# Mutating an antibody Fv against nitrogen fixation protein NifT

The target, NifT: MKVMIRRNAAGELSAYVPKKDLEEPIVSQEKPEMWGGTVTLANGWQLVLPEMAEGTTLPITVDARKLAGSDD

The starting Fv, numbered sequentially along each chain: VH: EVQLVQSGAEVKKPGESLKISCKGSGYDFTKFFIAWVRQMPGKGLEWMGMIYPGYLYTRYSPSFQGQVTISADKSITTAYLQWSSLKASDTAMYYCARLLLLVTELEMYWGQGTLVTVSS VL: DIVMTQTPLSSPVTLGQPASISCRSSQSLVVLIGINLLSWLQQRPGQPPRLLIYKASDRFSGVPDRFSGSGAGTDFTLKISRVEAEDVGVYYCMQTKKFPFTFGGGTKVEIK

Folding the sequences together gives this model.
Amino acid sequence: MKVMIRRNAAGELSAYVPKKDLEEPIVSQEKPEMWGGTVTLANGWQLVLPEMAEGTTLPITVDARKLAGSDD
Amino acid sequence: EVQLVQSGAEVKKPGESLKISCKGSGYDFTKFFIAWVRQMPGKGLEWMGMIYPGYLYTRYSPSFQGQVTISADKSITTAYLQWSSLKASDTAMYYCARLLLLVTELEMYWGQGTLVTVSS
Amino acid sequence: DIVMTQTPLSSPVTLGQPASISCRSSQSLVVLIGINLLSWLQQRPGQPPRLLIYKASDRFSGVPDRFSGSGAGTDFTLKISRVEAEDVGVYYCMQTKKFPFTFGGGTKVEIK
């Protein structure tokens, strides 16, 4: 699914899912730089993010896969 | 040194309100989910919902949505479970648990439980 | 909801003998190759639950190595290689793949 990774005005990481009109803070990360690892959102969704080039700047829209935490 | 200390046992009547607490210590309260779990007498465990205190985001299991309120106060590192009008069927042990929730890792630390007895 | 079914309901065991507990989920718990979001909890008499195993087979901090988890997909097993008196209690499987998170009905381990 398409996910926009961005920072808010307070500098906090968030994930915006346009298809759901949903924006949630990223609250846990498998990897310190997030890319190529899993993340958990404040709503309990767990995603895997793609590998990205070093120095990738935000905001950026990527293809992420939802692994867990949905109720669909 | 991670500790979750819950408020004491409660004996209530149907229709009364109640707010029970779960105080976290020994860690950054704003960086972990707090979950609430119900255990009815002689029964198994039921997931009620969770809160991320850093953003005060809450998520309820469908059967508890609208039945309870989960909240937190970051200034005193305390999470709450609250009823506006208790029923006899609310008689249970209630646990809080601190979660680190990742696909590759799970951590859980549990409070001691709060026994709530609701009798007519 | 993902339904979690445990067997047996009760497992009386002689001290020092193995115990084996089964958990089946109504849906696959695989999220990545080799990663299943299945955990095992222990609840000793009069105590809160504690986490034993996560990701089907990883022991949580402080859990003795006589506890082991195995399985994948919908079929999971918790084993205690040699039951000790402190292992008496109720064991629950729990899934964290889909919300709401759900528990198995529990298996009581007791000394006979």
């Amino acid at each position: 699914m398409k996910v926009m990774i961005r920072r808010n005005a307070a500098g906090e990481l968030s994930a915006y899912v346009p298809k759901k009109d949903l924006e949630e803070p990223i609250v846990s990360q498998e990897k310190p730089e997030m890319w190529g690892g899993t993340v958990t959102l404040a709503n309990g969704w767990q995603l895997v993010l793609p590998e990205m080039a070093e120095g990738t700047t935000l905001p950026i829209t990527v293809d992420a896969r939802k692994l867990a935490g949905s109720d669909d | 040194e991670v500790q979750l200390v819950q408020s004491g046992a409660e004996v209530k009547k149907p229709g009364e309100s109640l707010k029970i607490s779960c105080k976290g210590s020994g860690y950054d309260f704003t960086k972990f989910f707090i979950a609430w779990v119900r255990q009815m007498p002689g029964k198994g465990l039921e997931w009620m919902g969770m809160i991320y205190p850093g953003y005060l985001y809450t998520r309820y299991s469908p059967s508890f949505q609208g039945q309870v309120t989960i909240s937190a106060d970051k200034s005193i590192t305390t999470a709450y479970l609250q009823w506006s009008s208790l029923k006899a069927s609310d008689t249970a042990m209630y646990y809080c648990a601190r979660l680190l929730l990742l696909v590759t890792e799970l951590e859980m630390y549990w409070g001691q439980g709060t026994l709530v007895t609701v009798s007519s | 909801d993902i339904v979690m079914t445990q067997t047996p309901l009760s497992s009386p065991v002689t001290l020092g003998q193995p115990a084996s507990i089964s958990c089946r989920s109504s849906q696959s718990l695989v999220v990545l190759i080799g990663i299943n979001l299945l955990s095992w909890l222990q609840q000793r008499p009069g105590q809160p639950p504690r986490l034993l195993i996560y990701k089907a087979s990883d022991r949580f901090s402080g859990v003795p190595d006589r506890f082991s988890g195995s399985g994948a997909g919908t079929d999971f097993t918790l084993k205690i290689s040699r039951v000790e008196a402190e292992d008496v209690g109720v064991y629950y499987c729990m899934q964290t793949k889909k919300f709401p998170f759900t528990f198995g009905g529990g298996t009581k381990v007791e000394i006979k």

All structures and binding outcomes here are computational predictions, and none comes from an assay.

## Trial 1: light F99Q and F101Y

Both mutations fell in CDR-L3, where light F99 shared a backbone hydrogen bond with target S70 and light F101 had no lasting partner. The pair was predicted to be advantageous, and this design became the incumbent, the base for further mutations.

Light Q99 hydrogen-bonded to the backbone of target N43 and G69 and rested against G69 and S70, while light Y101 only grazed target G44. Glutamine's amide plausibly suited this exposed backbone, although neither mutation was tested alone.

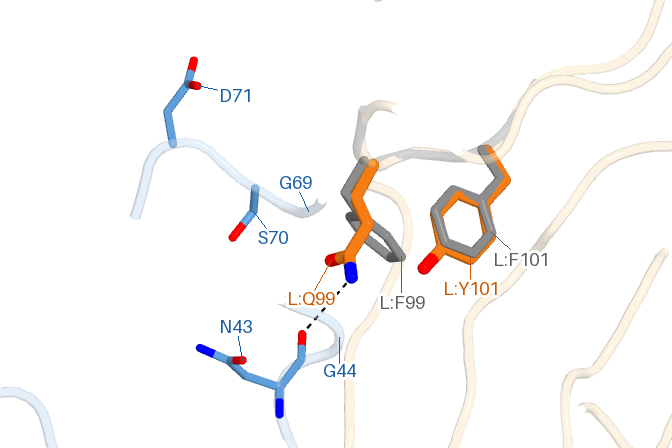
Light F99Q and F101Y near target N43, G44, G69 and S70, with old side chains in gray, new ones in orange and target residues in blue. Each close-up shows one of several predicted models, with close polar atoms joined by dashes; the description keeps to bonds found in a majority of the models.

## Trial 2: heavy Y57K and V103W

Heavy Y57 in CDR-H2 lay against target E24 and A42, and heavy V103 in CDR-H3 against target T38, Q46 and L67. The variant was predicted to bind more weakly than the incumbent.

The lysine formed a salt bridge with target E24, and the tryptophan hydrogen-bonded to target E30 and T38. However, heavy L102 left target S28 and Q29, suggesting that the large indole displaced its neighbor.

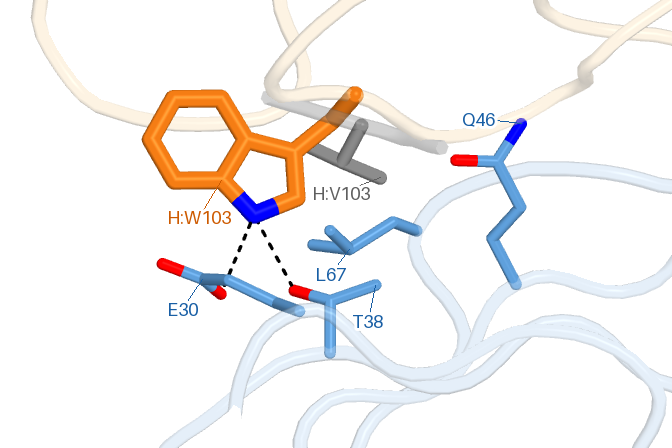
Heavy V103W with target E30, T38, Q46 and L67.

## Trial 3: heavy Y57R and L100F, light K97L

Heavy Y57 still touched target E24 and A42, heavy L100 in CDR-H3 skimmed target S28, and light K97 in CDR-L3 bonded backbone to backbone with target G69. Predicted to bind more tightly, this variant became the incumbent.

Heavy R57 made a salt bridge with target E24 while keeping A42, and heavy F100 settled onto target S28. Light L97 retained the backbone bond and added contact with target A68. Charge pairing and fuller packing may both have contributed.

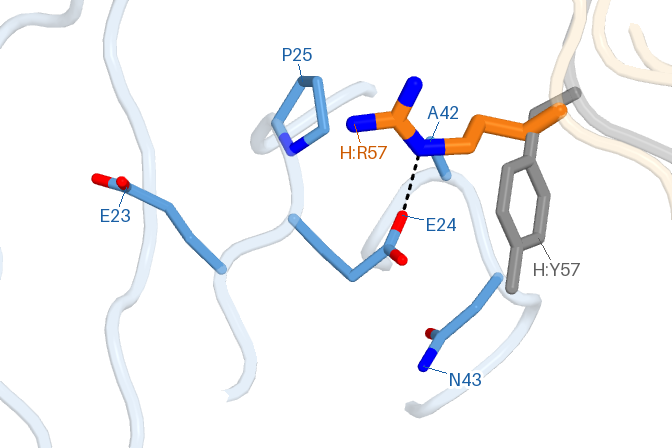
Heavy Y57R with target E23, E24, P25, A42 and N43.

## Trial 4: light V31S and Y101F

Light V31 in CDR-L1 leaned on target L67, while light Y101 brushed target G44. Replacing them was predicted to be damaging.

The serine scarcely reached target L67, and the phenylalanine had no stable contact. Light I33 also took over from light L32 against that leucine. A small polar residue probably covered the hydrophobic patch poorly, though losing the tyrosine hydroxyl may have mattered too.

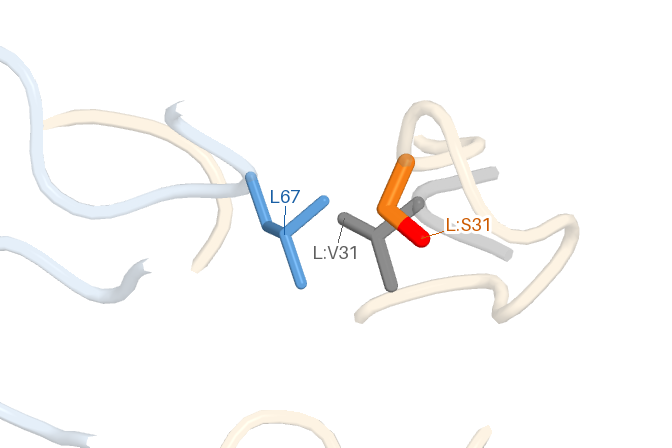
Light V31S beside target L67.

## Trial 5: heavy Y55F and L101F, light K98S

Heavy Y55 in CDR-H2 covered target E12, P25 and V27. Heavy L101 made a backbone hydrogen bond to target T40, and light K98 a salt bridge with target D71. Weaker binding was predicted.

Both phenylalanines preserved the old contacts, and heavy F101 added packing against target T40, G44 and Q46. The serine gave up the salt bridge, a loss that may have outweighed the extra packing.

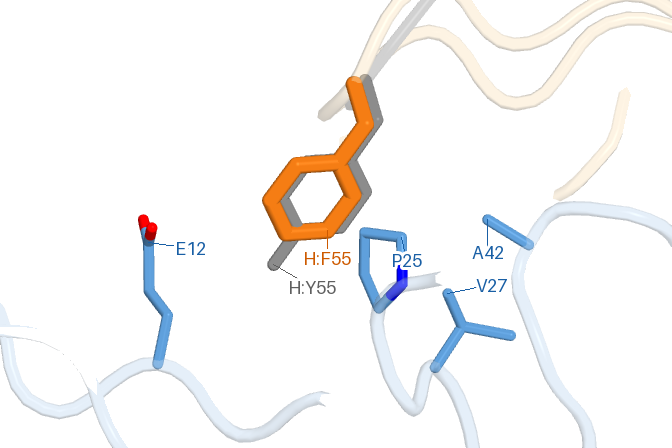
Heavy Y55F with target E12, P25, V27 and A42.

## Trial 6: heavy R59F and L101N, light Q99L

Heavy R59 in CDR-H2 touched target N43, hydrogen-bonded to S70 and paired with the charge of D72. Heavy L101 bonded to target T40, and light Q99 to target N43 and G69. The combination was predicted to be severely damaging.

The complex could not be modelled reliably, leaving the new contacts unknown. Phenylalanine and leucine lack side-chain hydrogen bond donors, which may explain part of the loss.

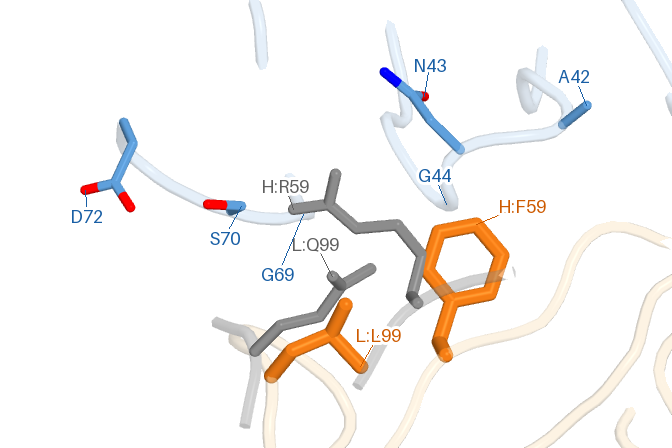
Light Q99L and heavy R59F with target N43, G69, S70 and D72.

## Trial 7: heavy L101S and light Q99N

These mutations shortened heavy L101, the partner of target T40, and light Q99, which linked target N43 and G69. The design was predicted to bind far more weakly.

Both positions lost their hydrogen bonds, and heavy R59 let go of target N43 and S70. Asparagine carries the same amide as glutamine on a chain one carbon shorter, so reach may have mattered, alongside any disturbance from the serine.

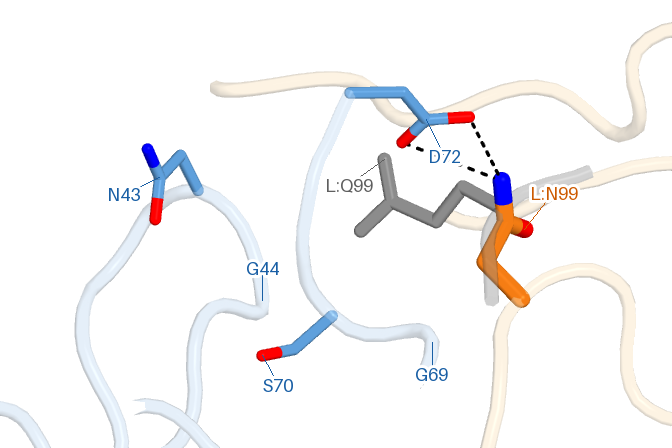
Light Q99N with target N43, G44, G69 and S70.

## Trial 8: heavy F100T and light V31Y

In the incumbent, heavy F100 sat against target S28 and light V31 against target L67. Together, the replacements were predicted to be highly damaging.

The threonine made no steady contact. The tyrosine made many, including hydrogen bonds to target E30 and T38, but heavy L102, heavy V103 and light L32 each lost a partner. The large ring may have crowded the loops while threonine left a gap.

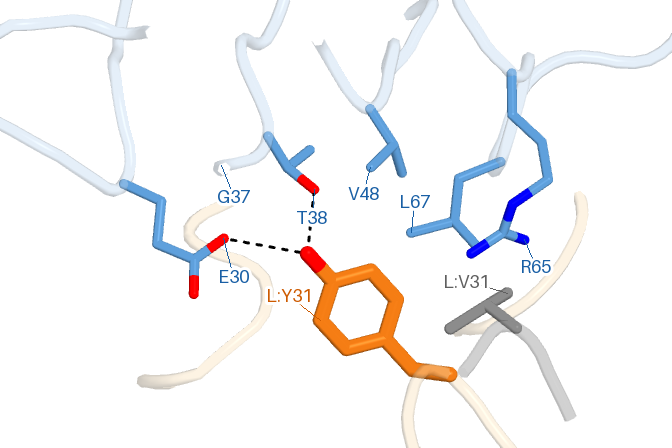
Light V31Y with target E30, T38, V48, R65 and L67.

## Trial 9: heavy R57Y, light L97K and Q99F

Three positions returned to their starting residues. Heavy R57 had paired with target E24, light L97 had touched target A68, and light Q99 had bonded to target N43 and G69. Binding was predicted to be much weaker.

Those interactions disappeared, as did the salt bridge from light K98 to target D71. Light F99 regained its backbone bond to target S70, apparently too little compensation.

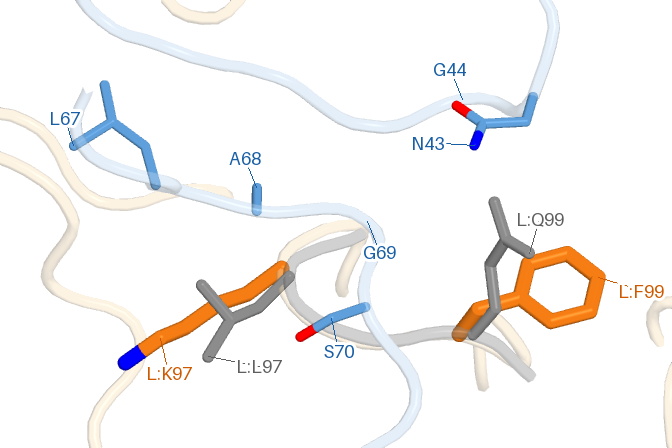
Light Q99F and L97K with target N43, A68, G69 and S70.

## Trial 10: heavy F33M and L102T

Heavy F33 in CDR-H1 rested on target V27 and A42, while heavy L102 lay across target S28, Q29, E30 and V39. This pair was predicted to be strongly damaging.

No dependable binding arrangement emerged, so contacts could not explain the result. Flexible methionine and small, polar threonine may have filled the space less well than the ring and the leucine.

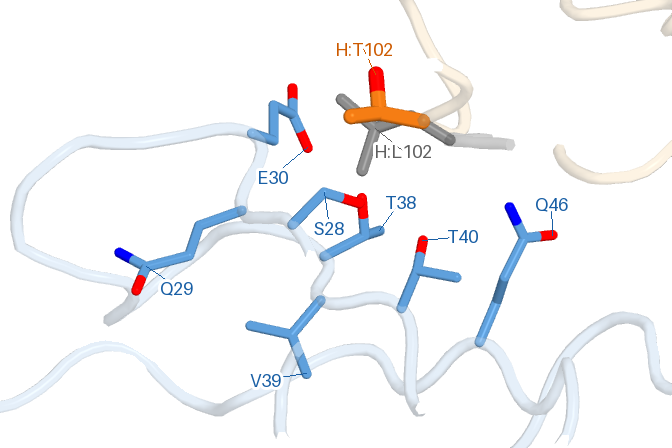
Heavy L102T with target S28, Q29, E30 and V39.

## Trial 11: heavy F100I, light L97K and Q99F

Heavy F100 contacted target S28, while light L97 and Q99 together engaged target N43 and the stretch from A68 to S70. The variant was predicted to bind more weakly.

The isoleucine found no regular partner, and the light chain reversions again left only backbone bonds to target G69 and S70. Heavy R57 remained this time and the decline was smaller than in trial 9, consistent with a useful arginine, although heavy position 100 also differed.

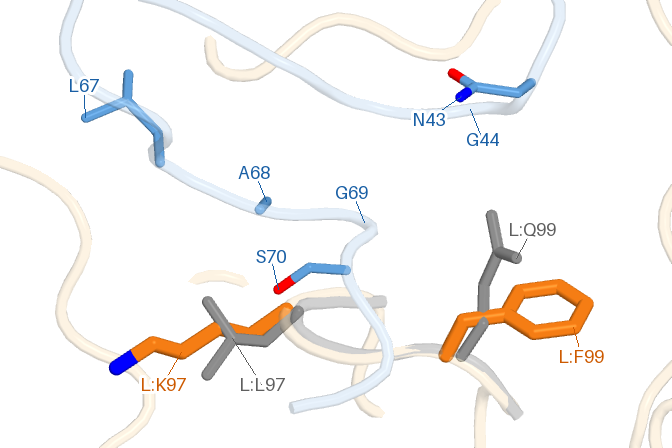
Light Q99F and L97K beside target N43, L67, A68, G69 and S70.

## Trial 12: heavy R57Y and L101H

Heavy R57 supplied the salt bridge to target E24, and heavy L101 the backbone bond to target T40. Changing both was predicted to weaken binding greatly.

The modelled placement was too uncertain to read contacts from. Tyrosine could not replace arginine's charge, and histidine may have fitted poorly in CDR-H3.

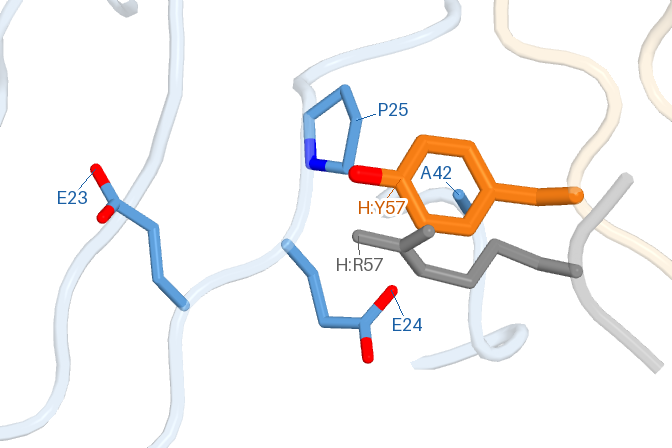
Heavy R57Y with target E23, E24, P25 and A42.

## Trial 13: heavy L101T and T104R

Within CDR-H3, heavy L101 bonded to target T40 and heavy T104 touched target E30. The mutations were predicted to be damaging.

Heavy T101 added a backbone bond to target S28, and heavy R104 a salt bridge with target E30. Meanwhile heavy F33, F100 and V103 lost target V27, S28 and Q46, respectively. The rearranged packing may have cost more than the polar contacts repaid.

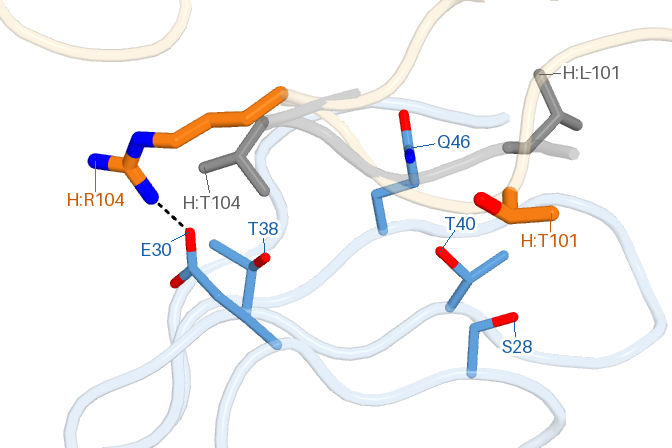
Heavy L101T and T104R with target S28, E30 and T40.

## Trial 14: heavy R59H and L102S, light K98R

Heavy R59 engaged target N43, S70 and D72, heavy L102 covered target S28 to E30 and V39, and light K98 paired with target D71. The resulting design was predicted to bind far more weakly.

Light R98 kept the salt bridge. The histidine bonded to the backbone of target A42 but lost S70 and D72, and the serine made only glancing contacts. The heavy chain mutations therefore seemed the likelier causes.

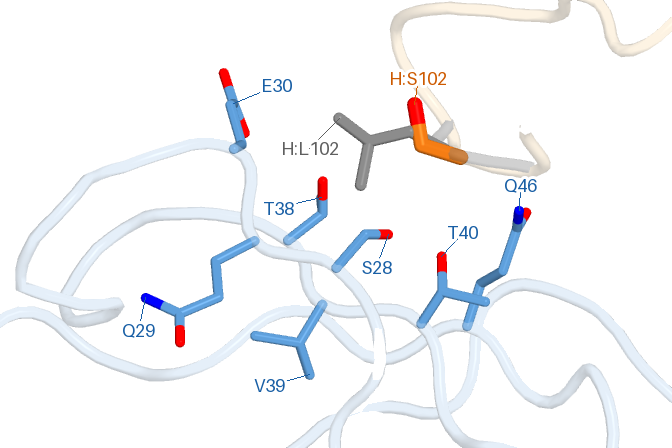
Heavy L102S with target S28, Q29, E30, V39 and T40.

## Trial 15: heavy R57L and light L97I

Heavy R57 met target E24 and A42, and light L97 met target A68 and G69. Against the incumbent, the substitutions were predicted to be damaging.

Heavy L57 touched target P25 instead, while light I97 kept the backbone bond to target G69 but lost A68. The missing charge and isoleucine's different branching could each have contributed.

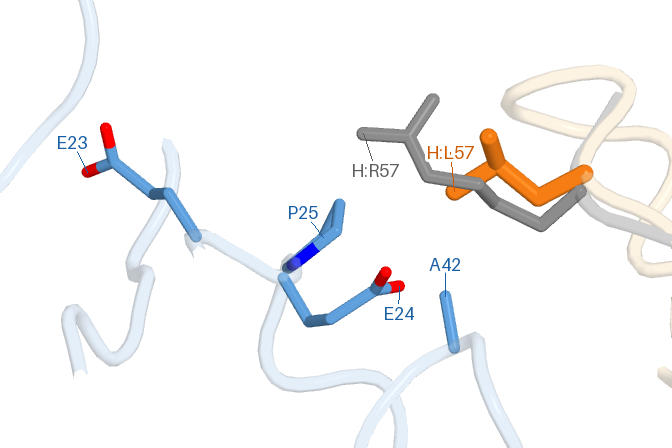
Heavy R57L with target E23, E24, P25 and A42.

## The final design

The design from trial 3 was the best overall, carrying heavy Y57R and L100F with light K97L, F99Q and F101Y. It was predicted to bind far more tightly than the starting Fv, with a confidently modelled interface.

Its sequence: VH: EVQLVQSGAEVKKPGESLKISCKGSGYDFTKFFIAWVRQMPGKGLEWMGMIYPGYLRTRYSPSFQGQVTISADKSITTAYLQWSSLKASDTAMYYCARLFLLVTELEMYWGQGTLVTVSS VL: DIVMTQTPLSSPVTLGQPASISCRSSQSLVVLIGINLLSWLQQRPGQPPRLLIYKASDRFSGVPDRFSGSGAGTDFTLKISRVEAEDVGVYYCMQTLKQPYTFGGGTKVEIK

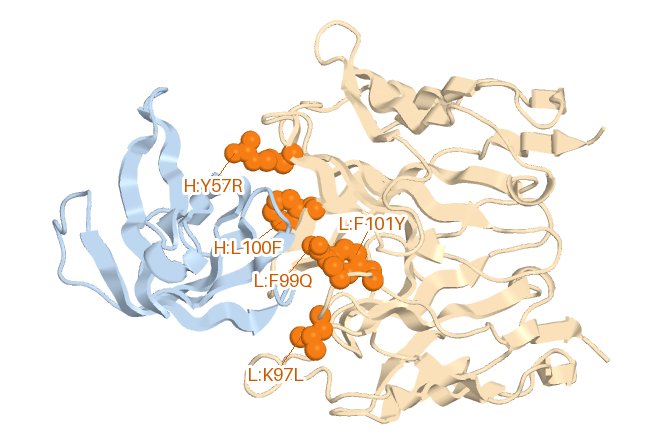
The final complex, with NifT in pale blue, the Fv in pale orange and side chains that differ from the start as orange spheres.

## What NifT wants from a binder

The predictions favored long, positive side chains opposite acidic residues: heavy R57 at target E24, heavy R59 at target D72 and light K98 at target D71. At light position 99 they favored glutamine, which reached the backbone of target N43 where asparagine and phenylalanine did not.

Elsewhere they favored closely fitted aromatic and aliphatic residues. Heavy F33, Y52 and Y55 surrounded target V27. Heavy F100, L101, L102 and V103 lay along the target strands around S28 and T40, while light V31, L32 and L97 covered target L67 and A68.

Because mutations always came in groups, each preference remains an inference. Still, the predictions argued against removing those positive charges, swapping packing residues for small polar ones, or replacing heavy L101. They also discouraged bulky rings at heavy 103 and light 31, where new hydrogen bonds came with the loss of neighboring contacts.